# A minibinder interface on an antitoxin-family protein

The surface covered by the binder is formed by the target's C-terminal helix and tail, a neighbouring helical segment and an intervening loop. It presents leucines and aromatic rings, with arginines at the margins. The target is a toxin-antitoxin system antitoxin component family protein from Ectothiorhodospiraceae, and the sequence used may be one domain of it.

Target sequence: MKMESQSELGAELAYYLGDLESRELVALQWGDWAALHRLTEQGVAARHAARMRSRVSASVFDRCVMPRTTLQSKAPSARLSTLQSERAVRVAHIYALATRAFGDRDRGSAWLQRANAALDGNAPSDLLTNEAGARCIEQLLGRLEHGVAA

Starting binder: SEDEEEDEKYMSLIEKAIKAVKKDGSKENLEKAHSFLKKVRKNHSFLLYLDRAYLDLAISFVEQALQ

This is the structural model for those sequences.
């Protein structure tokens, strides 16, 4: 694992999951995967979820992380449940991987959000409703970035 | 099987094409890769769902690089 590649992933994770002022998100800029585990145990703050909603898209967030009305019912400092936080981190991780694989945030997110005939008309982001779908997208992006795993 | 061997052959060529454009992303190389990948999609049907999805991802990657 390259140090620069891990640092870039951490920066993209912070772009989606919250501002750089949060202590749990600062470690993510350094590619600290243990910080992702701790974040999901502590819970993502609702204000960070709201930021993420605006950055991935309302449709993707509402379908893959939590309903809009559920998010709107929370004070900004309230913590999402462990499950909601895991879903948020999962989506952010895939978007960050797409940015790295395409070398461009706009190109990566465009592919994730475009309907795809090979996926039965679903956008890749539509598969992020569960872990199996997320792992499939992760494998595709990994193959693009690194080639077929030996 | 013969179908699995053919899938592996095409997948190897797809990987080679992607590696080539990553090494040298000139317009000429991207156009060559694009033409090849689209020909594969038109003329070959992979057995595995994820291989078909990967081919479409590879095409998208090259198309966006050409824009």
């Amino acid at each position: 694992m390259k140090m620069e590649s891990q640092s870039e992933l951490g920066a993209e994770l912070a772009y989606y999951l919250g501002d750089l002022e949060s202590r749990e998100l600062v470690a993510l800029q350094w590619g600290d995967w243990a910080a992702l585990h701790r974040l999901t145990e502590q819970g993502v703050a609702a204000r960070h979820a709201a930021r993420m909603r605006s950055r991935v898209s309302a449709s993707v967030f509402d379908r893959c992380v939590m309903p809009r009305t559920t998010l709107q019912s929370k004070a900004p400092s309230a913590r999402l449940s462990t499950l909601q936080s895991e879903r948020a981190v999962r989506v952010a991780h895939i978007y960050a991987l797409a940015t790295r694989a395409f070398g461009d945030r706009d190109r990566g997110s465009a592919w994730l959000q475009r309907a795809n005939a090979a996926l039965d008309g679903n956008a890749p982001s539509d598969l992020l409703t569960n872990e199996a779908g997320a792992r499939c997208i992760e494998q595709l992006l990994g193959r693009l970035e690194h080639g077929v795993a030996a | 099987s013969e179908d699995e061997e053919e899938d592996e052959k095409y997948m190897s060529l797809i990987e080679k094409a992607i590696k080539a454009v990553k090494k040298d992303g000139s317009k000429e190389n991207l156009e060559k890769a694009h033409s090849f990948l689209k020909k594969v999609r038109k003329n070959h049907s992979f057995l595995l769902y994820l291989d078909r999805a990967y081919l479409d991802l590879a095409i998208s990657f090259v198309e966006q690089a050409l824009q």

All structures and outcomes here are computed, and no statement about binding rests on an experiment.

The 67-residue binder lays its third helix along this surface, from Tyr49 to Gln64, while its first helix meets the target's C-terminal end through Met11, Glu15 and Lys22. Changes are always to the binder. Each design is made from, and compared with, the baseline, meaning the best design so far.

## The two ends of the third helix

Met11→Tyr/Leu50→Trp scores far below the baseline. Met11 rested against target Arg143, which the tyrosine only grazes. Leu50 lay on target Cys136 and Leu140; the tryptophan keeps both and reaches Leu119 and Leu127, but binder Tyr54 loses its contact with target Leu140. The large indole may disturb its neighbour's packing, although the two changes cannot be separated.

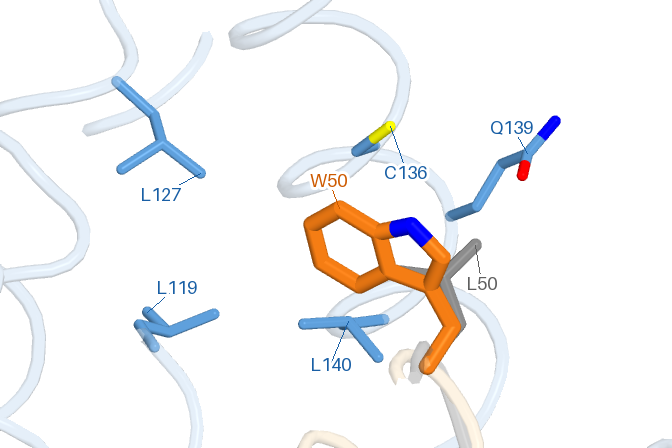
Leu50→Trp beside target Leu119, Leu127, Cys136 and Leu140, with the old side chain in gray, the new one in orange and target residues in blue. Each close-up shows one of several predicted models, with close polar atoms joined by dashes; the text goes by what most predictions agree on, which may be fewer bonds.

The calculation also strongly disfavors Tyr49→Ala/Phe61→Leu. Tyr49 covered Leu119 in the target's loop, whereas alanine only brushes nearby Ala118. Leu61 retains the phenylalanine's partners, target Phe102 and Leu144, and adds Met1. Uncovering the nonpolar Leu119 is a plausible cost, though the first helix also loses some packing on target Arg143 and Gly147.

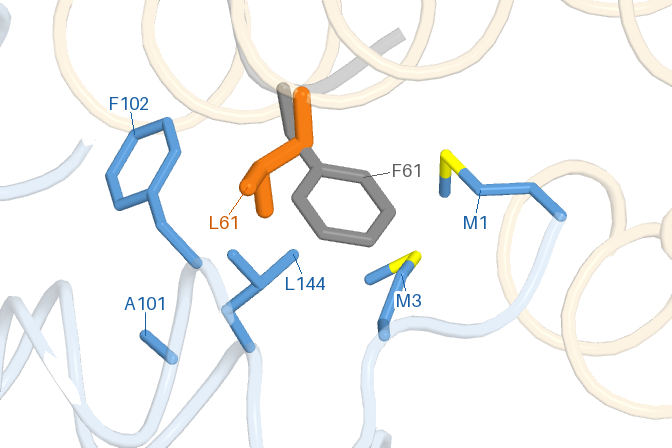
Phe61→Leu with target Met1, Ala101, Phe102 and Leu144.

With Leu50→Ala/Phe61→Ala, the design falls far below the baseline and is modelled at another site. Ala50 now meets target Leu36 and Glu86, and Ala61 meets Trp33. The original residues covered Cys136 and Leu140 at one end of the target patch and Phe102 and Leu144 at the other, so trimming both probably leaves too little nonpolar surface to hold the helix there.

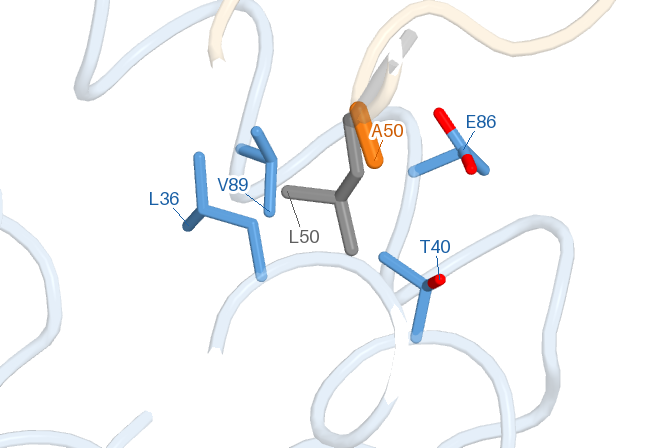
Leu50→Ala near target Leu36, Thr40, Glu86 and Val89, with the old binder laid onto the new pose.

## The central pocket and its polar margins

Leu57→Ala/Ala65→Gly is heavily disfavored. Leu57 sits in a hydrophobic pocket lined by target Phe102, Trp111, Leu140, Leu141 and Leu144, of which alanine reaches only Trp111. Position 65 barely meets target Arg107 in either form. The emptied pocket is the likelier cause, though glycine may also loosen the end of the helix.

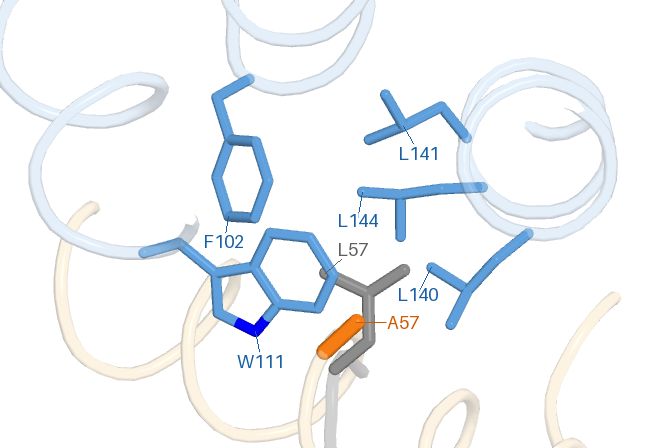
Leu57→Ala among target Phe102, Trp111, Leu140, Leu141 and Leu144.

Met11→Phe/Gln64→Glu scores well below the baseline, by a large margin. Phe11 lies on target Arg143 as methionine did. Glu64 stays against target Arg107, adding a backbone hydrogen bond there and a salt bridge to Arg114, but gives up the glutamine's packing on Phe102. Binder Glu15 also loses its salt bridge to Arg143. A new, probably solvent-exposed ion pair does not guarantee stronger predicted binding.

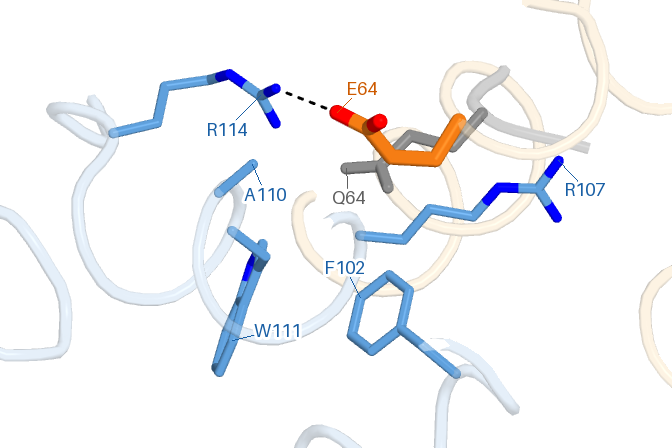
Gln64→Glu with target Phe102, Arg107, Trp111 and Arg114.

Glu15→Tyr/Leu57→Phe is strongly disfavored, and the calculation finds no reliable placement for the binder. Tyrosine cannot reproduce the salt bridge from Glu15 to target Arg143, and a rigid phenyl ring may not fit the pocket that held Leu57. Without a dependable structure, both explanations are conjecture.

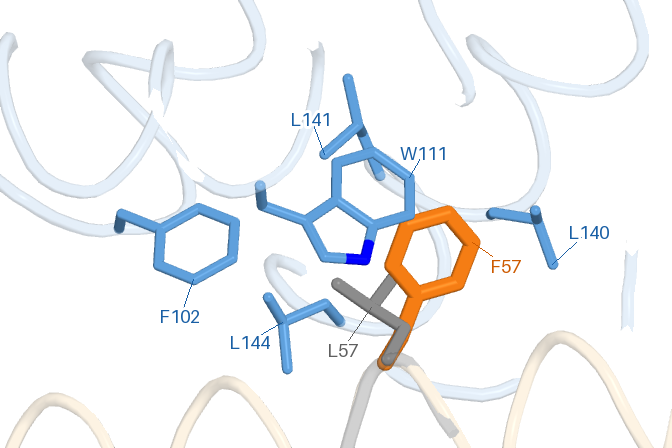
Leu57→Phe laid onto the earlier pose, among target Phe102, Trp111, Leu140, Leu141 and Leu144.

Glu15→Asn/Ser60→Asn scores about level with the baseline and is not kept. Asn15 gives up the salt bridge to target Arg143 and the packing on Gly147, and only skims Val148. Asn60 settles against target Trp111, which serine hardly reached, and binder Leu50 gains contact with Gln139 and Arg143. Either the salt bridge contributes little or these gains offset its loss.

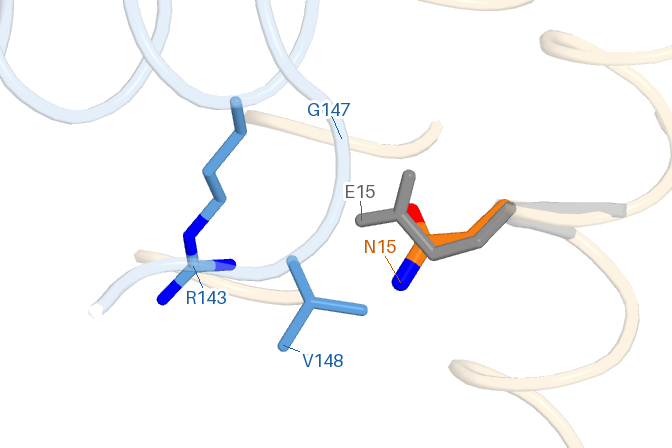
Glu15→Asn beside target Arg143, Gly147 and Val148.

Ala53→Met/Leu57→Gly lands far below the baseline, with no trustworthy model of the complex. Ala53 touched target Leu140 one helical turn from Leu57. Glycine removes the side chain that filled the pocket and tends to destabilize helices, and a longer residue at 53 apparently cannot stand in for it.

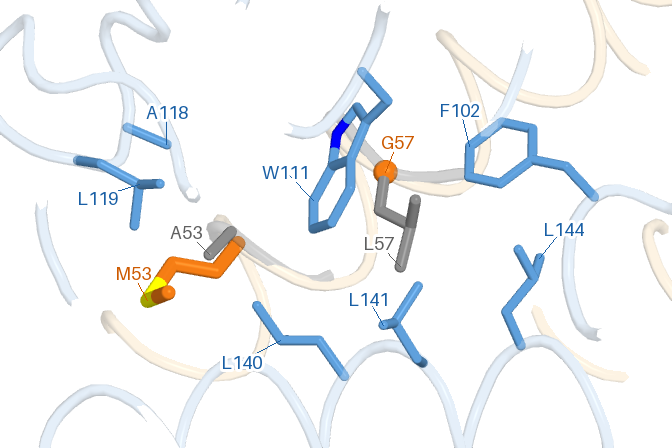
Ala53→Met/Leu57→Gly laid onto the earlier pose, with target Phe102, Trp111, Leu119, Leu140 and Leu144.

## The target's loop and the flanks of the pocket

The calculation neither favors nor disfavors Tyr49→Trp/Ala53→Ser, so the baseline stands. Trp49 keeps target Leu119, extends to Leu127 and Cys136, and hydrogen-bonds to the backbone of Ala118. Ser53 touches target Leu140 as alanine did. This edge appears to have room for a large ring, though the added contacts bring no net predicted gain.

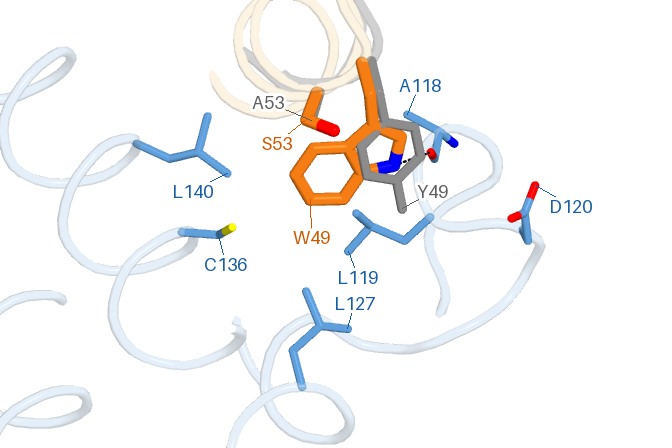
Tyr49→Trp/Ala53→Ser with target Ala118, Leu119, Leu127, Cys136 and Leu140.

Lys22→Arg/Ala53→Leu likewise scores about the same and is set aside. Lys22 hydrogen-bonded to the backbone of target Leu144 and Glu145; arginine, also a long cationic donor, bonds to the backbone of Ala101 and Leu144. Leu53 spreads beyond target Leu140 to Trp111, Ala118 and Leu119, while binder Leu50 loses Leu140. The packing seems to be redistributed more than improved.

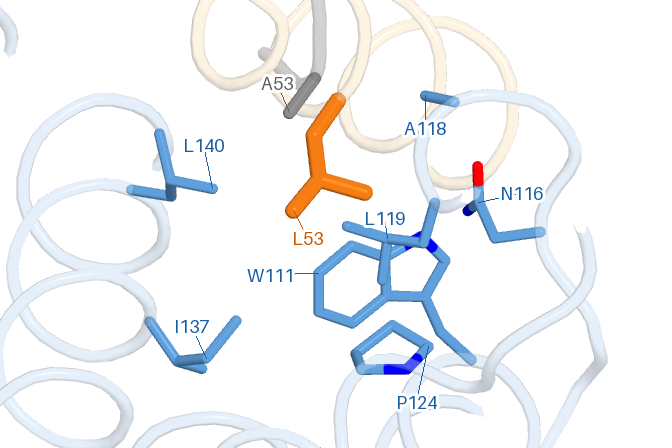
Ala53→Leu with target Trp111, Ala118, Leu119 and Leu140.

Phe61→Val/Ala65→Lys scores below the baseline. Valine preserves the contacts with target Phe102 and Leu144, and binder Ile18 and Ser60 gain packing on Leu144 and Phe102, respectively. However, binder Met11 and Leu50 lose target Arg143 and Leu140. Lys65 finds no lasting partner, and its positive charge near target Arg107, which alanine grazed, may be unfavorable.

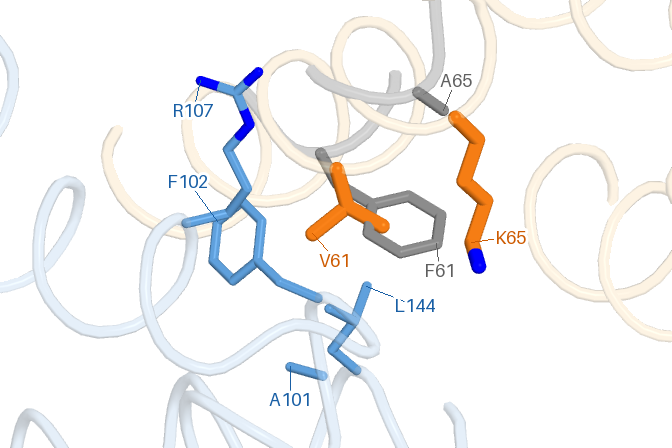
Phe61→Val/Ala65→Lys with target Ala101, Phe102, Arg107 and Leu144.

Leu50→Phe/Tyr54→Leu is also disfavored. Phe50 keeps target Leu140 but shifts from Cys136 toward Gln139 and Arg143. Tyr54 spanned target Leu140, Arg143 and Leu144, and the shorter leucine no longer reaches Leu144. Binder Met11 and Asp51 both lose their hold on Arg143. The original arrangement, with the aromatic ring at 54, seems to fit this face of the target helix better.

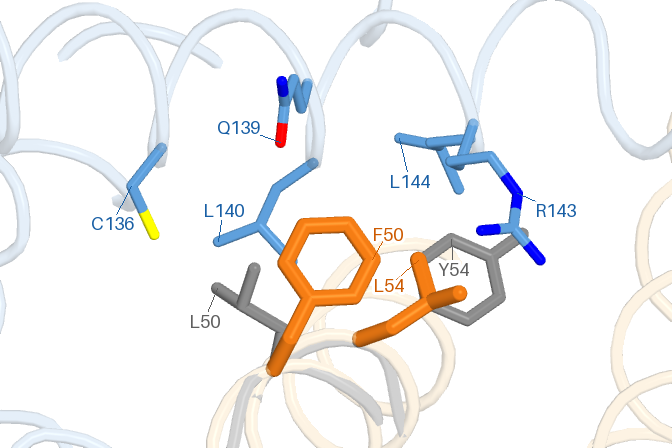
Leu50→Phe/Tyr54→Leu along target Cys136, Gln139, Leu140, Arg143 and Leu144.

Ala53→Leu/Gln64→Ser leaves the outcome essentially unchanged and is not retained. Leu53 again reaches target Trp111 and the loop, and binder Leu50 again loses Leu140, suggesting that the two leucines compete for it. Ser64 hydrogen-bonds to the backbone of target Arg107 but lacks the glutamine's contact with Phe102, which binder Ser60 now touches.

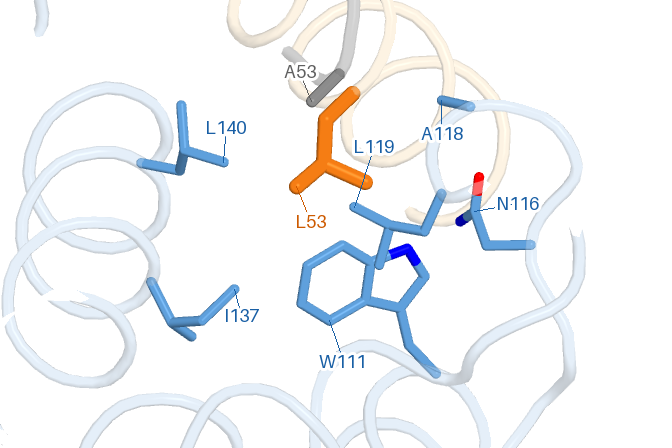
Ala53→Leu beside target Trp111, Asn116, Ala118, Leu119 and Leu140.

Phe61→Val/Gln64→Ser scores above the baseline and replaces it. Val61 still covers target Phe102 and Leu144, while Ser64 both touches Phe102 and hydrogen-bonds to the backbone of Arg107. Binder Ile18 gains target Leu144 and Ser60 gains Phe102, this time with Leu50 keeping Leu140. Smaller side chains on successive turns may let the helix seat more closely. Neither change helped when paired differently, so the credit belongs to the combination.

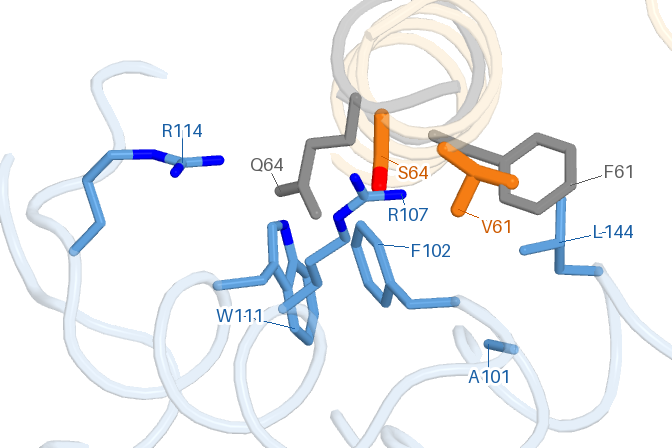
Phe61→Val/Gln64→Ser with target Ala101, Phe102, Arg107, Trp111 and Leu144.

## The first helix and the target's C-terminal end

Against this new baseline, Lys22→Leu/Tyr54→Val is strongly disfavored, and the binder moves elsewhere. Val54 lies on target Trp33 and Leu36, and Leu22 just brushes Trp33. Leucine's side chain cannot donate the lysine's hydrogen bonds to the backbone of target Leu144 and Glu145, and valine is probably too short to span Leu140, Arg143 and Leu144. Together, the changes appear to release the target's C-terminal helix.

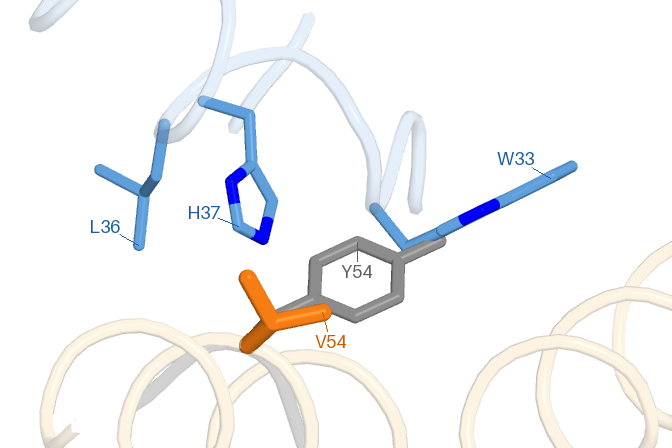
Tyr54→Val near target Trp33, Leu36 and His37, with the old binder laid onto the new pose.

The calculation favors Glu15→Asp/Tyr49→Met, and both changes are carried into the baseline. Asp15 keeps the salt bridge to target Arg143 and the contact with Gly147. Met49 covers target Leu119 as tyrosine did, while binder Asp51 loses its own salt bridge to Arg143. These contacts do not explain the gain, although a shorter acid or a more flexible nonpolar side chain might fit with less strain.

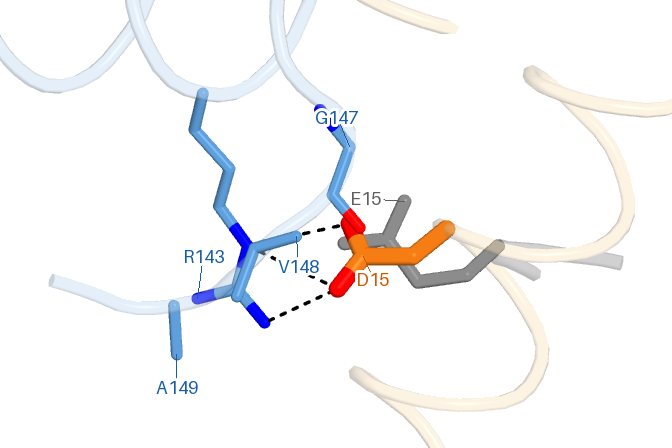
Glu15→Asp beside target Arg143, Gly147, Val148 and Ala149.

Lys22→Val/Leu57→Tyr scores far below the updated baseline and yields no convincing binding geometry. Lys22 touched target Met3 and bonded to the backbone of Leu144 and Glu145, a role valine cannot fill. Tyrosine would push a bulky ring and a polar hydroxyl into the hydrophobic pocket occupied by Leu57. Either change could be responsible.

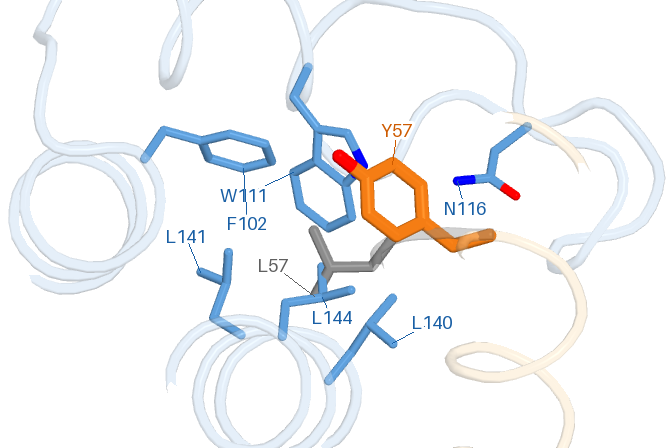
Leu57→Tyr laid onto the earlier pose, among target Phe102, Trp111, Leu140, Leu141 and Leu144.

Lys19→Arg/Gln67→Leu scores on a par with the baseline and is not adopted. Lys19 had no consistent partner, whereas arginine lies on target Gly147 and hydrogen-bonds to its backbone. Leu67 rests on target Arg107, which glutamine scarcely touched, while binder Ala53 loses Leu140. The new contacts are peripheral and may be too exposed to add much.

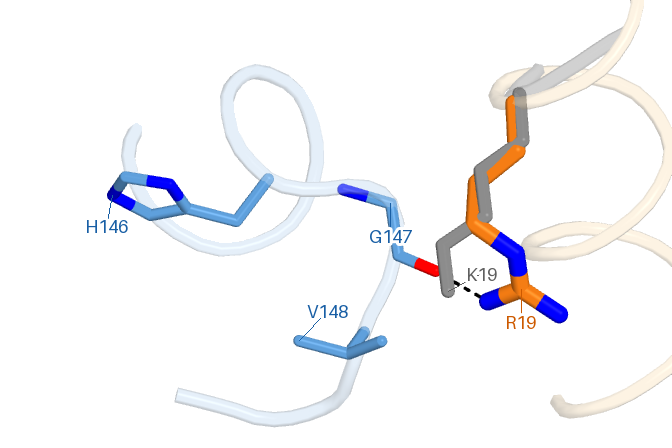
Lys19→Arg with target His146, Gly147 and Val148.

## The interface as a whole

The best design overall carries Glu15→Asp/Tyr49→Met/Phe61→Val/Gln64→Ser. It scores above the starting binder, and its interface is predicted with confidence.

Final binder: SEDEEEDEKYMSLIDKAIKAVKKDGSKENLEKAHSFLKKVRKNHSFLLMLDRAYLDLAISVVESALQ

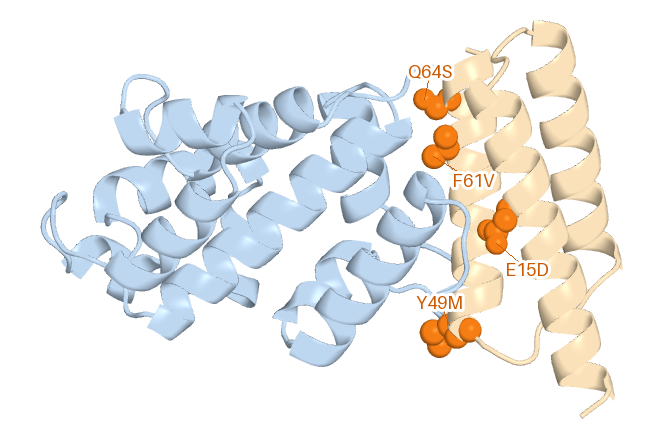
The final complex, with the target in pale blue, the binder in pale orange and the side chains that differ from the start as orange spheres.

The predictions favor a hydrophobic stripe along the binder's third helix, centred on Leu57 in the pocket of target Phe102, Trp111, Leu140, Leu141 and Leu144. Every design that shrinks this leucine or makes it aromatic is strongly disfavored, though each carries a second change. Leucine at 50, against target Cys136 and Leu140, and tyrosine at 54, across Leu140, Arg143 and Leu144, are also preferred to the alternatives tried.

At one end of the stripe, the calculation favors a side chain at 49 long enough to cover target Leu119, with methionine in the best design. At the other, it favors the compact pair of Val61 and Ser64 against target Phe102 and Arg107. Position 53 tolerates alanine, serine or leucine. On the first helix, the preferred arrangement has lysine or arginine at 22, donating hydrogen bonds to the target backbone around Leu144, and aspartate at 15 facing Arg143, although that salt bridge appears less essential than the core packing.

The predictions argue against altering Leu57, shortening Tyr54, and making position 50 aromatic or very small. Designs with an aromatic residue at 11, an aliphatic one at 22, glutamate at 64 or lysine at 65 also fare poorly, though none of these was tested alone. Extra contacts at the rim bring little predicted benefit; what the calculation favors is a close fit at the edges that leaves the central packing intact.